# Reading a nanobody interface, residue by residue

A phenylalanine sits on a loop of the target, just after a positively charged lysine-arginine-lysine run, offering a binder an aromatic ring beside a cluster of charges. The target is an alkyl hydroperoxide reductase subunit C/thiol specific antioxidant domain-containing protein from Planctomycetaceae, and the binder is a nanobody. Every structure and binding effect here is a computed estimate, plausible perhaps, but never measured.

Target sequence: MNLIDGKSTLKSADLKGRTVVLHFWKYADKPLSEPYGQVGYLEFLYGKRKFNNVEIIGVAMNKSFAQPSTVRSAQRSSRKLVEFMNLSYPIGYDDGSLLRELGDPRESGGTLPLWVVISPNGQIVHYHAGFYEIDQRRGLKALDDVIIEQVKANSKN

Starting nanobody, numbered sequentially along the chain: QVQLQESGGGLVQPGGSLRLSCAASGRIFSDYEMSWFRQAPGKEREFVAVARLNGDKTFYADSVQGRFTVSRDDAKNTVYLQMNSLKPEDTAVYYCAIHRVSTIGHKPDYWGQGTQVTVSS

The predicted pose of the binder on its target:
Amino acid sequence: MNLIDGKSTLKSADLKGRTVVLHFWKYADKPLSEPYGQVGYLEFLYGKRKFNNVEIIGVAMNKSFAQPSTVRSAQRSSRKLVEFMNLSYPIGYDDGSLLRELGDPRESGGTLPLWVVISPNGQIVHYHAGFYEIDQRRGLKALDDVIIEQVKANSKN
Amino acid sequence: QVQLQESGGGLVQPGGSLRLSCAASGRIFSDYEMSWFRQAPGKEREFVAVARLNGDKTFYADSVQGRFTVSRDDAKNTVYLQMNSLKPEDTAVYYCAIHRVSTIGHKPDYWGQGTQVTVSS
Repeated sequence: MNLIDGKSTLKSADLKGRTVVLHFWKYADKPLSEPYGQVGYLEFLYGKRKFNNVEIIGVAMNKSFAQPSTVRSAQRSSRKLVEFMNLSYPIGYDDGSLLRELGDPRESGGTLPLWVVISPNGQIVHYHAGFYEIDQRRGLKALDDVIIEQVKANSKN
Repeated sequence: QVQLQESGGGLVQPGGSLRLSCAASGRIFSDYEMSWFRQAPGKEREFVAVARLNGDKTFYADSVQGRFTVSRDDAKNTVYLQMNSLKPEDTAVYYCAIHRVSTIGHKPDYWGQGTQVTVSS
């Protein structure tokens, strides 16, 4: 998967043995709607969990990343979003193939964002389509509960 | 390269407060975070708190949220950990660490030597 810097790639080998959260969201360079697939809440969660063998990967979904005439502009605008929101987890873009492999929720009446949690042994343990309800203290509580369960399962090994 | 020096550890009664300091020297980049970890006897080292050097973001482990506050003095390249409402389970060696913000694997680049905090009735 290519990162939004236009130069780096993220490989599955880099994620081996970690709890992995994949976050597919509809990217727009103008935040006139529900902003950014809840990336700010995800950053809050990541800051707390990243040292517990947890990796988060954002996947920006927009056709502009797949078009030669617009990909550089899309990369620049998404890097500005990362800067503006001070996000720390890696963000890449996909041509739709990874989302289709996992099951695009829009093909069955759901919506983006899509949240997938993969256990350290490579099994999908969570699939959630759409926004989460935000907990006042924990933010993405439902997602965090899944992550904590994976962290607890691994701390005994 | 970076060197980290913790100070401010000691013995305190339950319910008490303590402030740890971590002074950094060397080449400090704006895309670093400075963090606190702790290790109690017989346990693995665990994350406590982190301050991002670019911006105002701070993050806390669940066990200390609301009781501990991390802050910075950028002029001194120093990060503080204000520990309030201390409990016996906070007893540990506290380590300062520094790392790049966007690092796969999240292994700190540099560590301090640690400072002992003991909470005892």

That phenylalanine, the target's Phe51, lay against the binder's framework residues Phe37 and Phe47, while the binder's Asp62 paired with the target's Lys48 and Arg49. Each trial was compared with the reference, the best design up to that point. Mutated residues always belong to the binder, and their contact partners to the target.

## The CDR loops around Glu43, Lys50 and Ser88

Trial 1 was R52H+V101I. In CDR2, Arg52 formed a salt bridge with Glu43 and hydrogen bonds to Asn86 and Ser88, despite lying near the like-charged Lys50. In CDR3, Val101 rested on Ser88. In the computational screen, the pair was predicted to weaken binding greatly. No reliable pose emerged. Histidine is shorter than arginine and mostly uncharged, so it may have failed to hold Glu43.

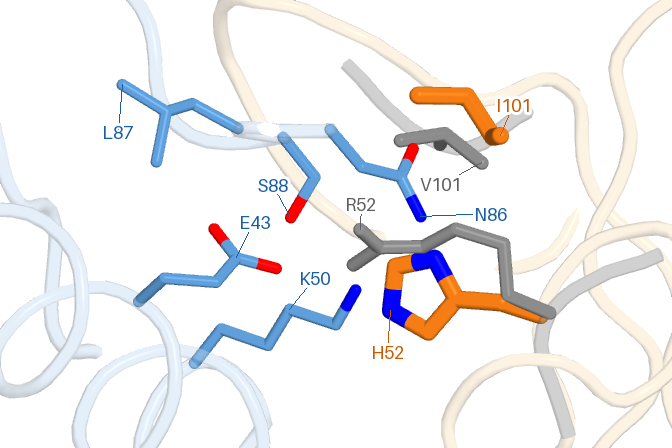
R52H+V101I near the target's Glu43, Lys50, Asn86 and Ser88, with old side chains gray, new ones orange and target residues blue. Throughout, dashed lines are the polar contacts of just the one model drawn; the description keeps to bonds found in a majority of the models.

Trial 2, R52H+T103S, replaced the same arginine along with CDR3's Thr103, which had no stable contact. Applied to this binder, the mutations were predicted to be highly detrimental. Again the complex could not be placed with confidence. The shared R52H was the natural suspect, although it was never tried alone.

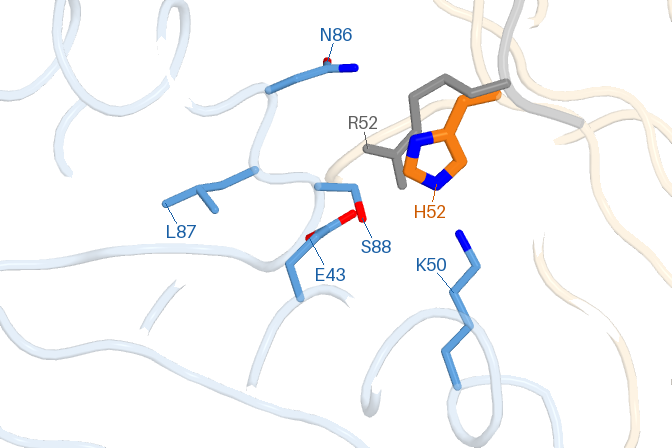
R52H beside the target's Glu43, Lys50, Asn86 and Ser88.

Trial 3, V101L+S102N, changed the valine resting on Ser88 and the serine that hydrogen-bonded to its backbone. For this variant, binding was expected to decrease relative to the reference. Leu101 still touched Ser88, and Asn102 bonded to the backbone from Leu87 through Tyr89, but the binder's Asp62 lost its salt bridges to Lys48 and Arg49. The local gains may have cost more elsewhere than they were worth.

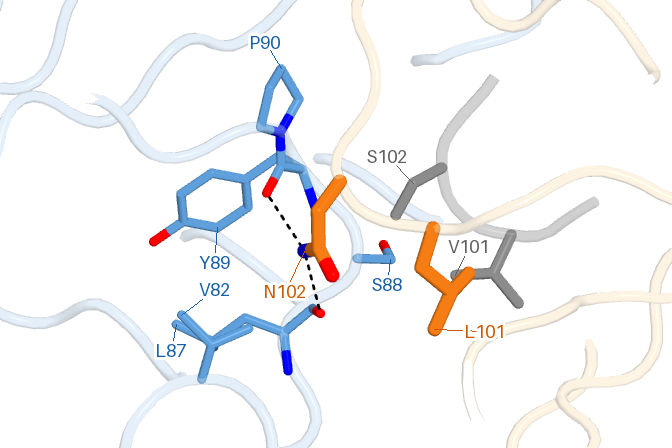
V101L+S102N by the target's Leu87, Ser88 and Tyr89.

Trial 4 was E33M+N54S. Glu33 in CDR1 made a salt bridge with Lys50, and Asn54 in CDR2 bonded to Asn86 through its backbone. Engineered into the reference, the pair loosened predicted binding severely. The pose became uncertain. Methionine cannot balance a lysine's charge, which plausibly mattered with the binder's Arg52 so close by.

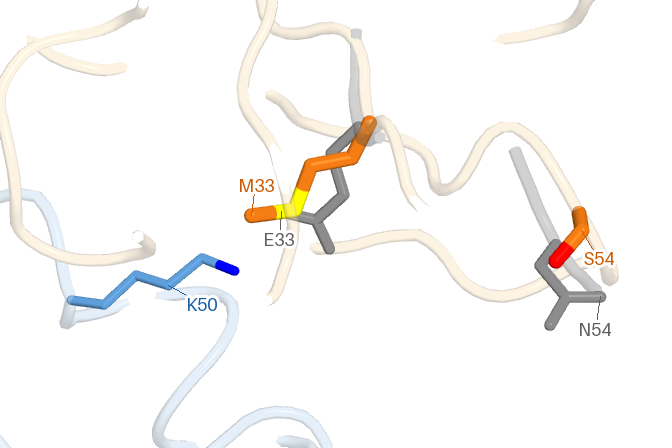
E33M+N54S laid onto the earlier pose, with the target's Lys50.

Trial 5 was K57V+F59M+H106D. In CDR2, Lys57 bonded to the backbone of Met85 and touched Asn86, while Phe59 covered Phe44, Gly47 and Lys48. In CDR3, His106 bonded to Tyr46 and Glu55 and leaned on Lys50 and Phe51. The short version: much worse predicted binding. No dependable pose remained. Losing two rings and bringing an acid near Glu55 could each have contributed.

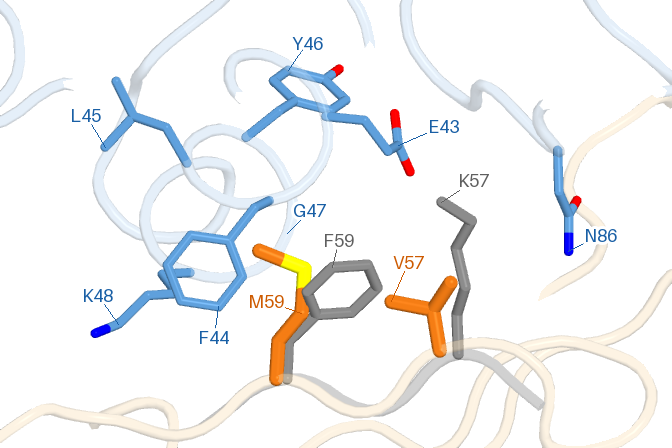
K57V and F59M laid onto the earlier pose, near the target's Phe44, Gly47, Lys48 and Asn86.

Trial 6, H99G+V101I+T103S, lay wholly in CDR3. His99 packed against Phe51, Val101 against Ser88, and Thr103 had no lasting partner. After these mutations, the binder showed a predicted gain in affinity and became the reference. Gly99 made no stable contact, the backbone of Ile101 bonded to Tyr46 and Lys50, and Ser103 grazed Tyr46 and Glu55. The binder's His106 gave up its bond to Tyr46. Glycine's flexibility may have let the loop resettle, though no mutation could be credited individually. Since V101I also featured in trial 1, suspicion of R52H grew.

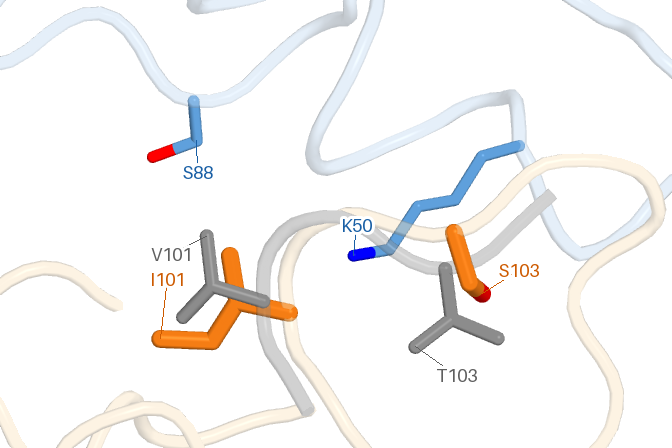
V101I and T103S with the target's Lys50 and Ser88.

## The helix face and the backbone at Ser88

Trial 7 was F59W+S102F. Phe59 lay on the helix at Phe44 and Gly47, and Ser102 still bonded to the Ser88 backbone. The screen predicted that the pair would weaken binding sharply. No convincing complex was found. Tryptophan may have been too large for the helix face, and phenylalanine has no hydroxyl to offer a backbone.

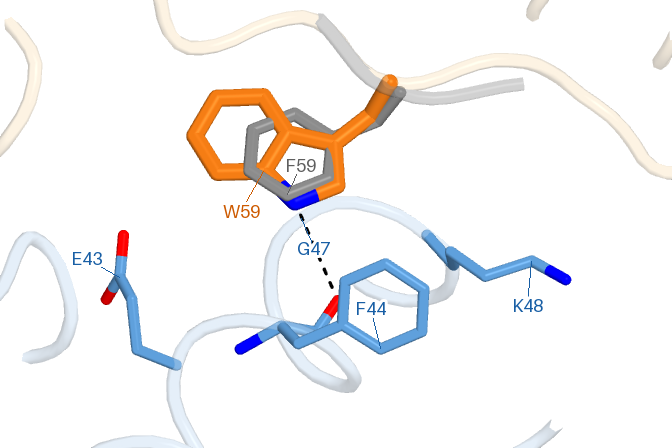
F59W against the target's Phe44, Gly47 and Lys48.

Trial 8, E33I+S102N+G105T, altered the partner of Lys50, the serine at Ser88, and CDR3's Gly105, whose backbone bonded to Glu55. In this binder, the set was predicted to be detrimental. The nanobody adopted a different pose, with Ile33 on Leu32 and Phe84, Asn102 at Gly40 and Tyr41, and Thr105 without a steady partner. Disturbing several polar anchors together probably freed it to settle less favorably elsewhere.

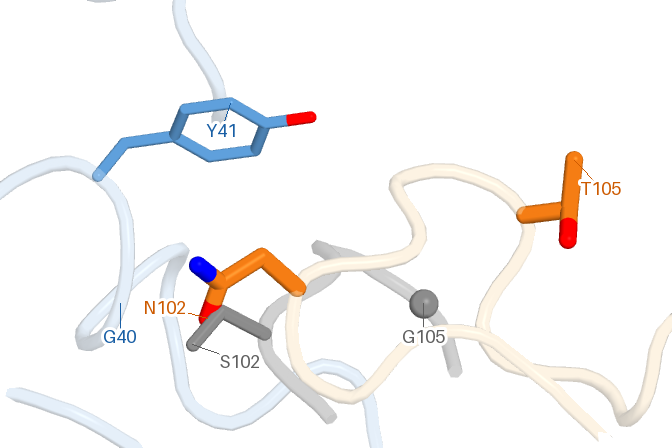
S102N and G105T by the target's Gly40 and Tyr41, with the old binder laid onto the new pose.

Trial 9 was R100Y+I101F+S102I. Along CDR3, Arg100 brushed Lys50, the Ile101 backbone bonded to Tyr46 and Lys50, and Ser102 held Ser88. With this variant, binding was expected to fall steeply. The pose could not be resolved. A run of bulky, largely nonpolar side chains presumably suited a hydrogen-bonded stretch poorly.

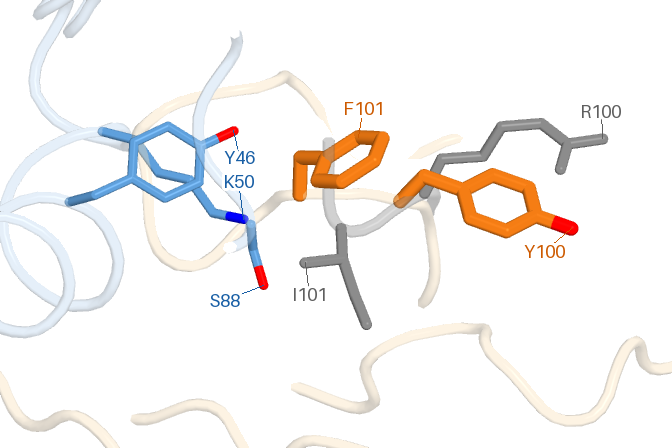
R100Y and I101F laid onto the earlier pose, near the target's Tyr46, Lys50 and Ser88.

## The Leu10 and Pro90 patch and its neighbors

Trial 10 was V50M+R52E+I104L. CDR2's Val50 touched Phe51, Arg52 engaged Glu43 and Ser88, and CDR3's Ile104 sat on Leu10, Asp14 and Pro90. Built into the reference, the mutations loosened modelled binding drastically. No trustworthy pose resulted. Reversing the charge opposite Glu43 would turn attraction into repulsion, the most obvious of the possible causes.

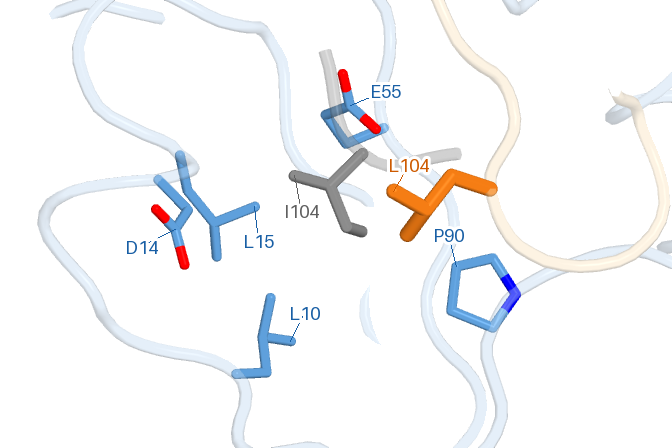
I104L laid onto the earlier pose, among the target's Leu10, Asp14 and Pro90.

Trial 11, I101D+S103G+I104K, replaced the isoleucine at Tyr46 and Lys50, the serine grazing Tyr46 and Glu55, and the isoleucine on the Leu10 patch. In brief, computed binding was far worse. The complex had no well-defined arrangement. Lysine might have reached Asp14, but a charge near Leu10 and Pro90 was probably costly, and the other mutations may have unsettled the loop.

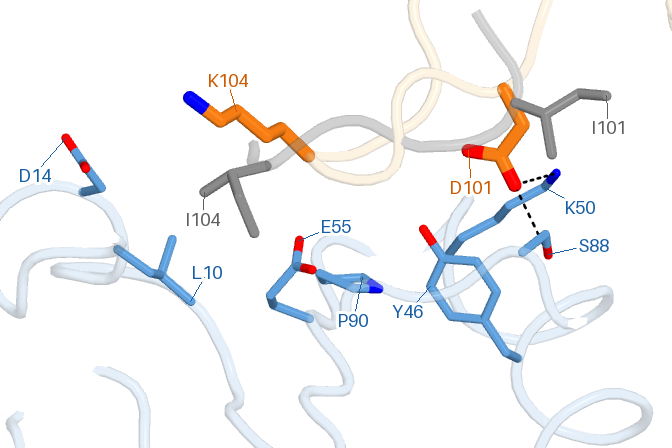
I101D and I104K near the target's Leu10, Asp14, Lys50 and Pro90.

Trial 12 was K57G+I104L. In this reference, Lys57 paired with Glu43 and bonded to the Asn86 backbone, while Ile104 covered its patch. After the change, the binder showed a predicted loss in affinity. Gly57 had no stable contact, and Leu104 kept Leu10 and Asp14 but missed Pro90. Either loss could explain the decline. Because a pose survived, I104L alone probably did not account for trial 10.

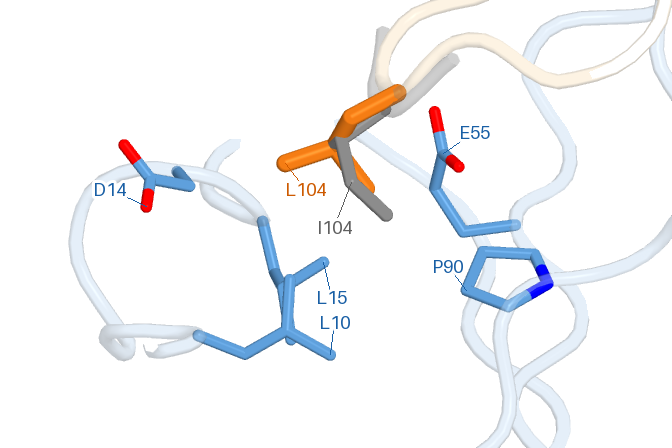
I104L with the target's Leu10, Asp14 and Pro90.

Trial 13 was R52N+S102Y+H106V. Arg52 held Glu43 and Ser88, Ser102 held the Ser88 backbone, and His106 now rested on Phe51. The screen predicted greatly weakened binding. No pose was credible. Asparagine lacks arginine's reach and charge, and tyrosine may have crowded the space serine occupied, but these effects could not be separated from that of H106V.

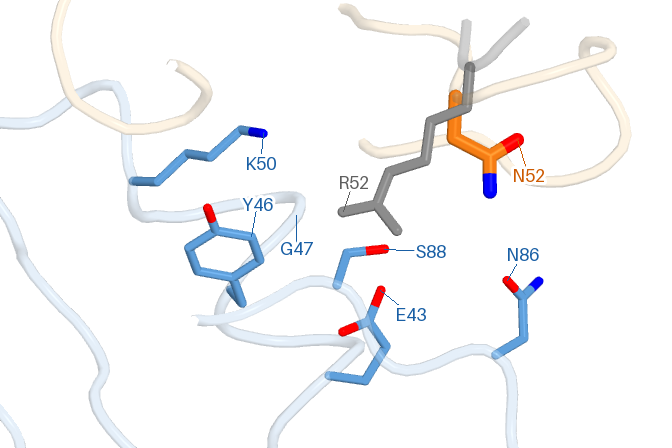
R52N laid onto the earlier pose, by the target's Glu43, Lys50 and Ser88.

Trial 14, I101Y+I104P, changed both CDR3 isoleucines, one bonding to Tyr46 and Lys50 and the other covering Leu10, Asp14 and Pro90. Applied here, the pair was predicted to be very harmful to binding. The nanobody's placement was left in doubt. Proline restricts the backbone and tyrosine adds bulk, so either could have distorted the loop.

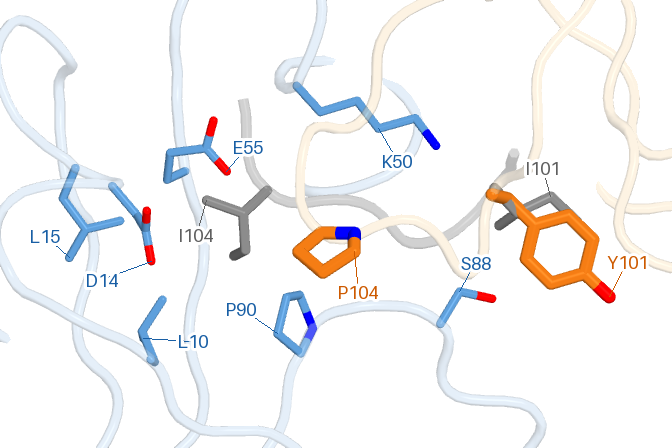
I101Y+I104P laid onto the earlier pose, near the target's Leu10, Lys50, Ser88 and Pro90.

## The rim and the core

Trial 15 was G55S+R100K. Gly55 in CDR2 had no consistent contact, and Arg100 only brushed Lys50. For this variant, binding was expected to increase, and it became the reference. Ser55 lightly touched Asn86, while Lys100 remained at the fringe of Lys50. Such faint contacts did not explain the gain.

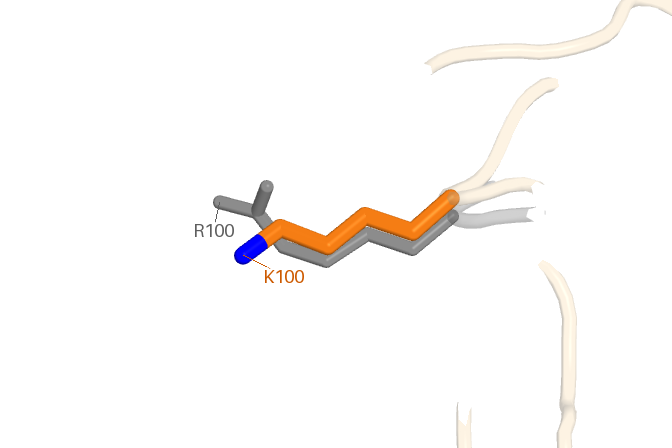
R100K, with no target residue close enough to be drawn.

Trial 16 was K57H+S102F+I104V. Lys57 engaged Glu43 and Asn86, Ser102 bonded to Ser88, and Ile104 lay on Leu10 and Pro90. Introduced into the reference, the trio loosened predicted binding greatly. No firm pose was obtained. The likely costs were a lost charge, a lost hydroxyl and thinner hydrophobic cover, in unknown proportions.

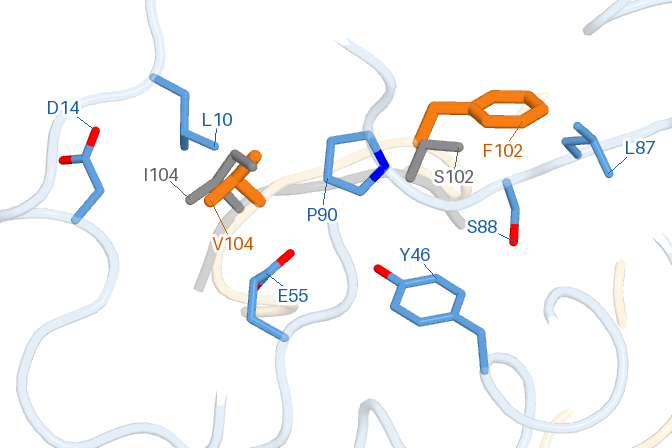
S102F and I104V near the target's Leu10, Ser88 and Pro90.

Trial 17 was F59D+S103P+G105S. Phe59 covered Phe44, Gly47 and Lys48, Ser103 skimmed Tyr46 and Glu55, and the Gly105 backbone bonded to Glu55. The short version: binding was predicted to be far weaker. The pose was again unreliable. Aspartate could hardly replace a ring against Phe44, and the other mutations may have restricted CDR3's shape.

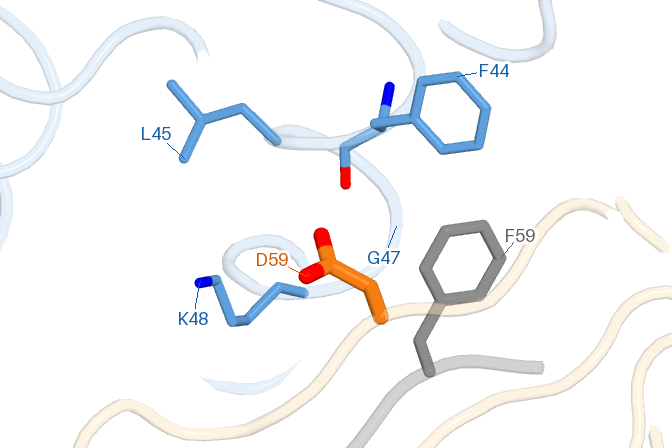
F59D facing the target's Phe44, Gly47 and Lys48.

## The whole interface

The best design came from trial 15 and carried G55S+H99G+R100K+V101I+T103S. It was predicted to bind far better than the start, with a confidently modelled interface.

Final sequence: QVQLQESGGGLVQPGGSLRLSCAASGRIFSDYEMSWFRQAPGKEREFVAVARLNSDKTFYADSVQGRFTVSRDDAKNTVYLQMNSLKPEDTAVYYCAIGKISSIGHKPDYWGQGTQVTVSS

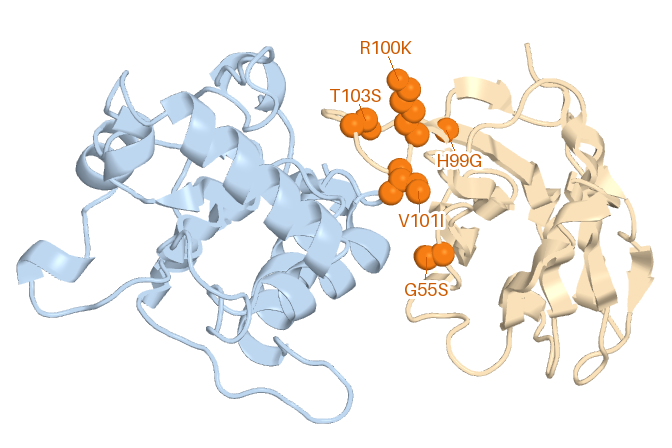
The final complex, with the target pale blue, the binder pale orange and side chains differing from the start as orange spheres.

The predictions favored hydrophobic cover bordered by complementary charges. The binder's Phe37, Phe47 and Val50 enclosed the target's Phe51, and its Phe59 lay on the helix at Phe44 and Gly47. Acids at binder positions 33 and 62 met the target's Lys50 and its Lys48 and Arg49, respectively, while long basic side chains at 52 and 57 met Glu43. In CDR3, the favored set was isoleucine at 101, a small hydroxyl at 102 for the target's Ser88 backbone, isoleucine at 104 for Leu10 and Pro90, glycine at 105 by Glu55, and histidine at 106 against Lys50.

The predictions argued against removing those charges, replacing Phe59, putting aromatic rings at 101 or 102, or adding proline to CDR3's tip. Both predicted gains came from mutations at lightly engaged positions that spared the charged anchors. Because mutations always came in groups, and the framework contacts were never varied, these preferences remain inferences.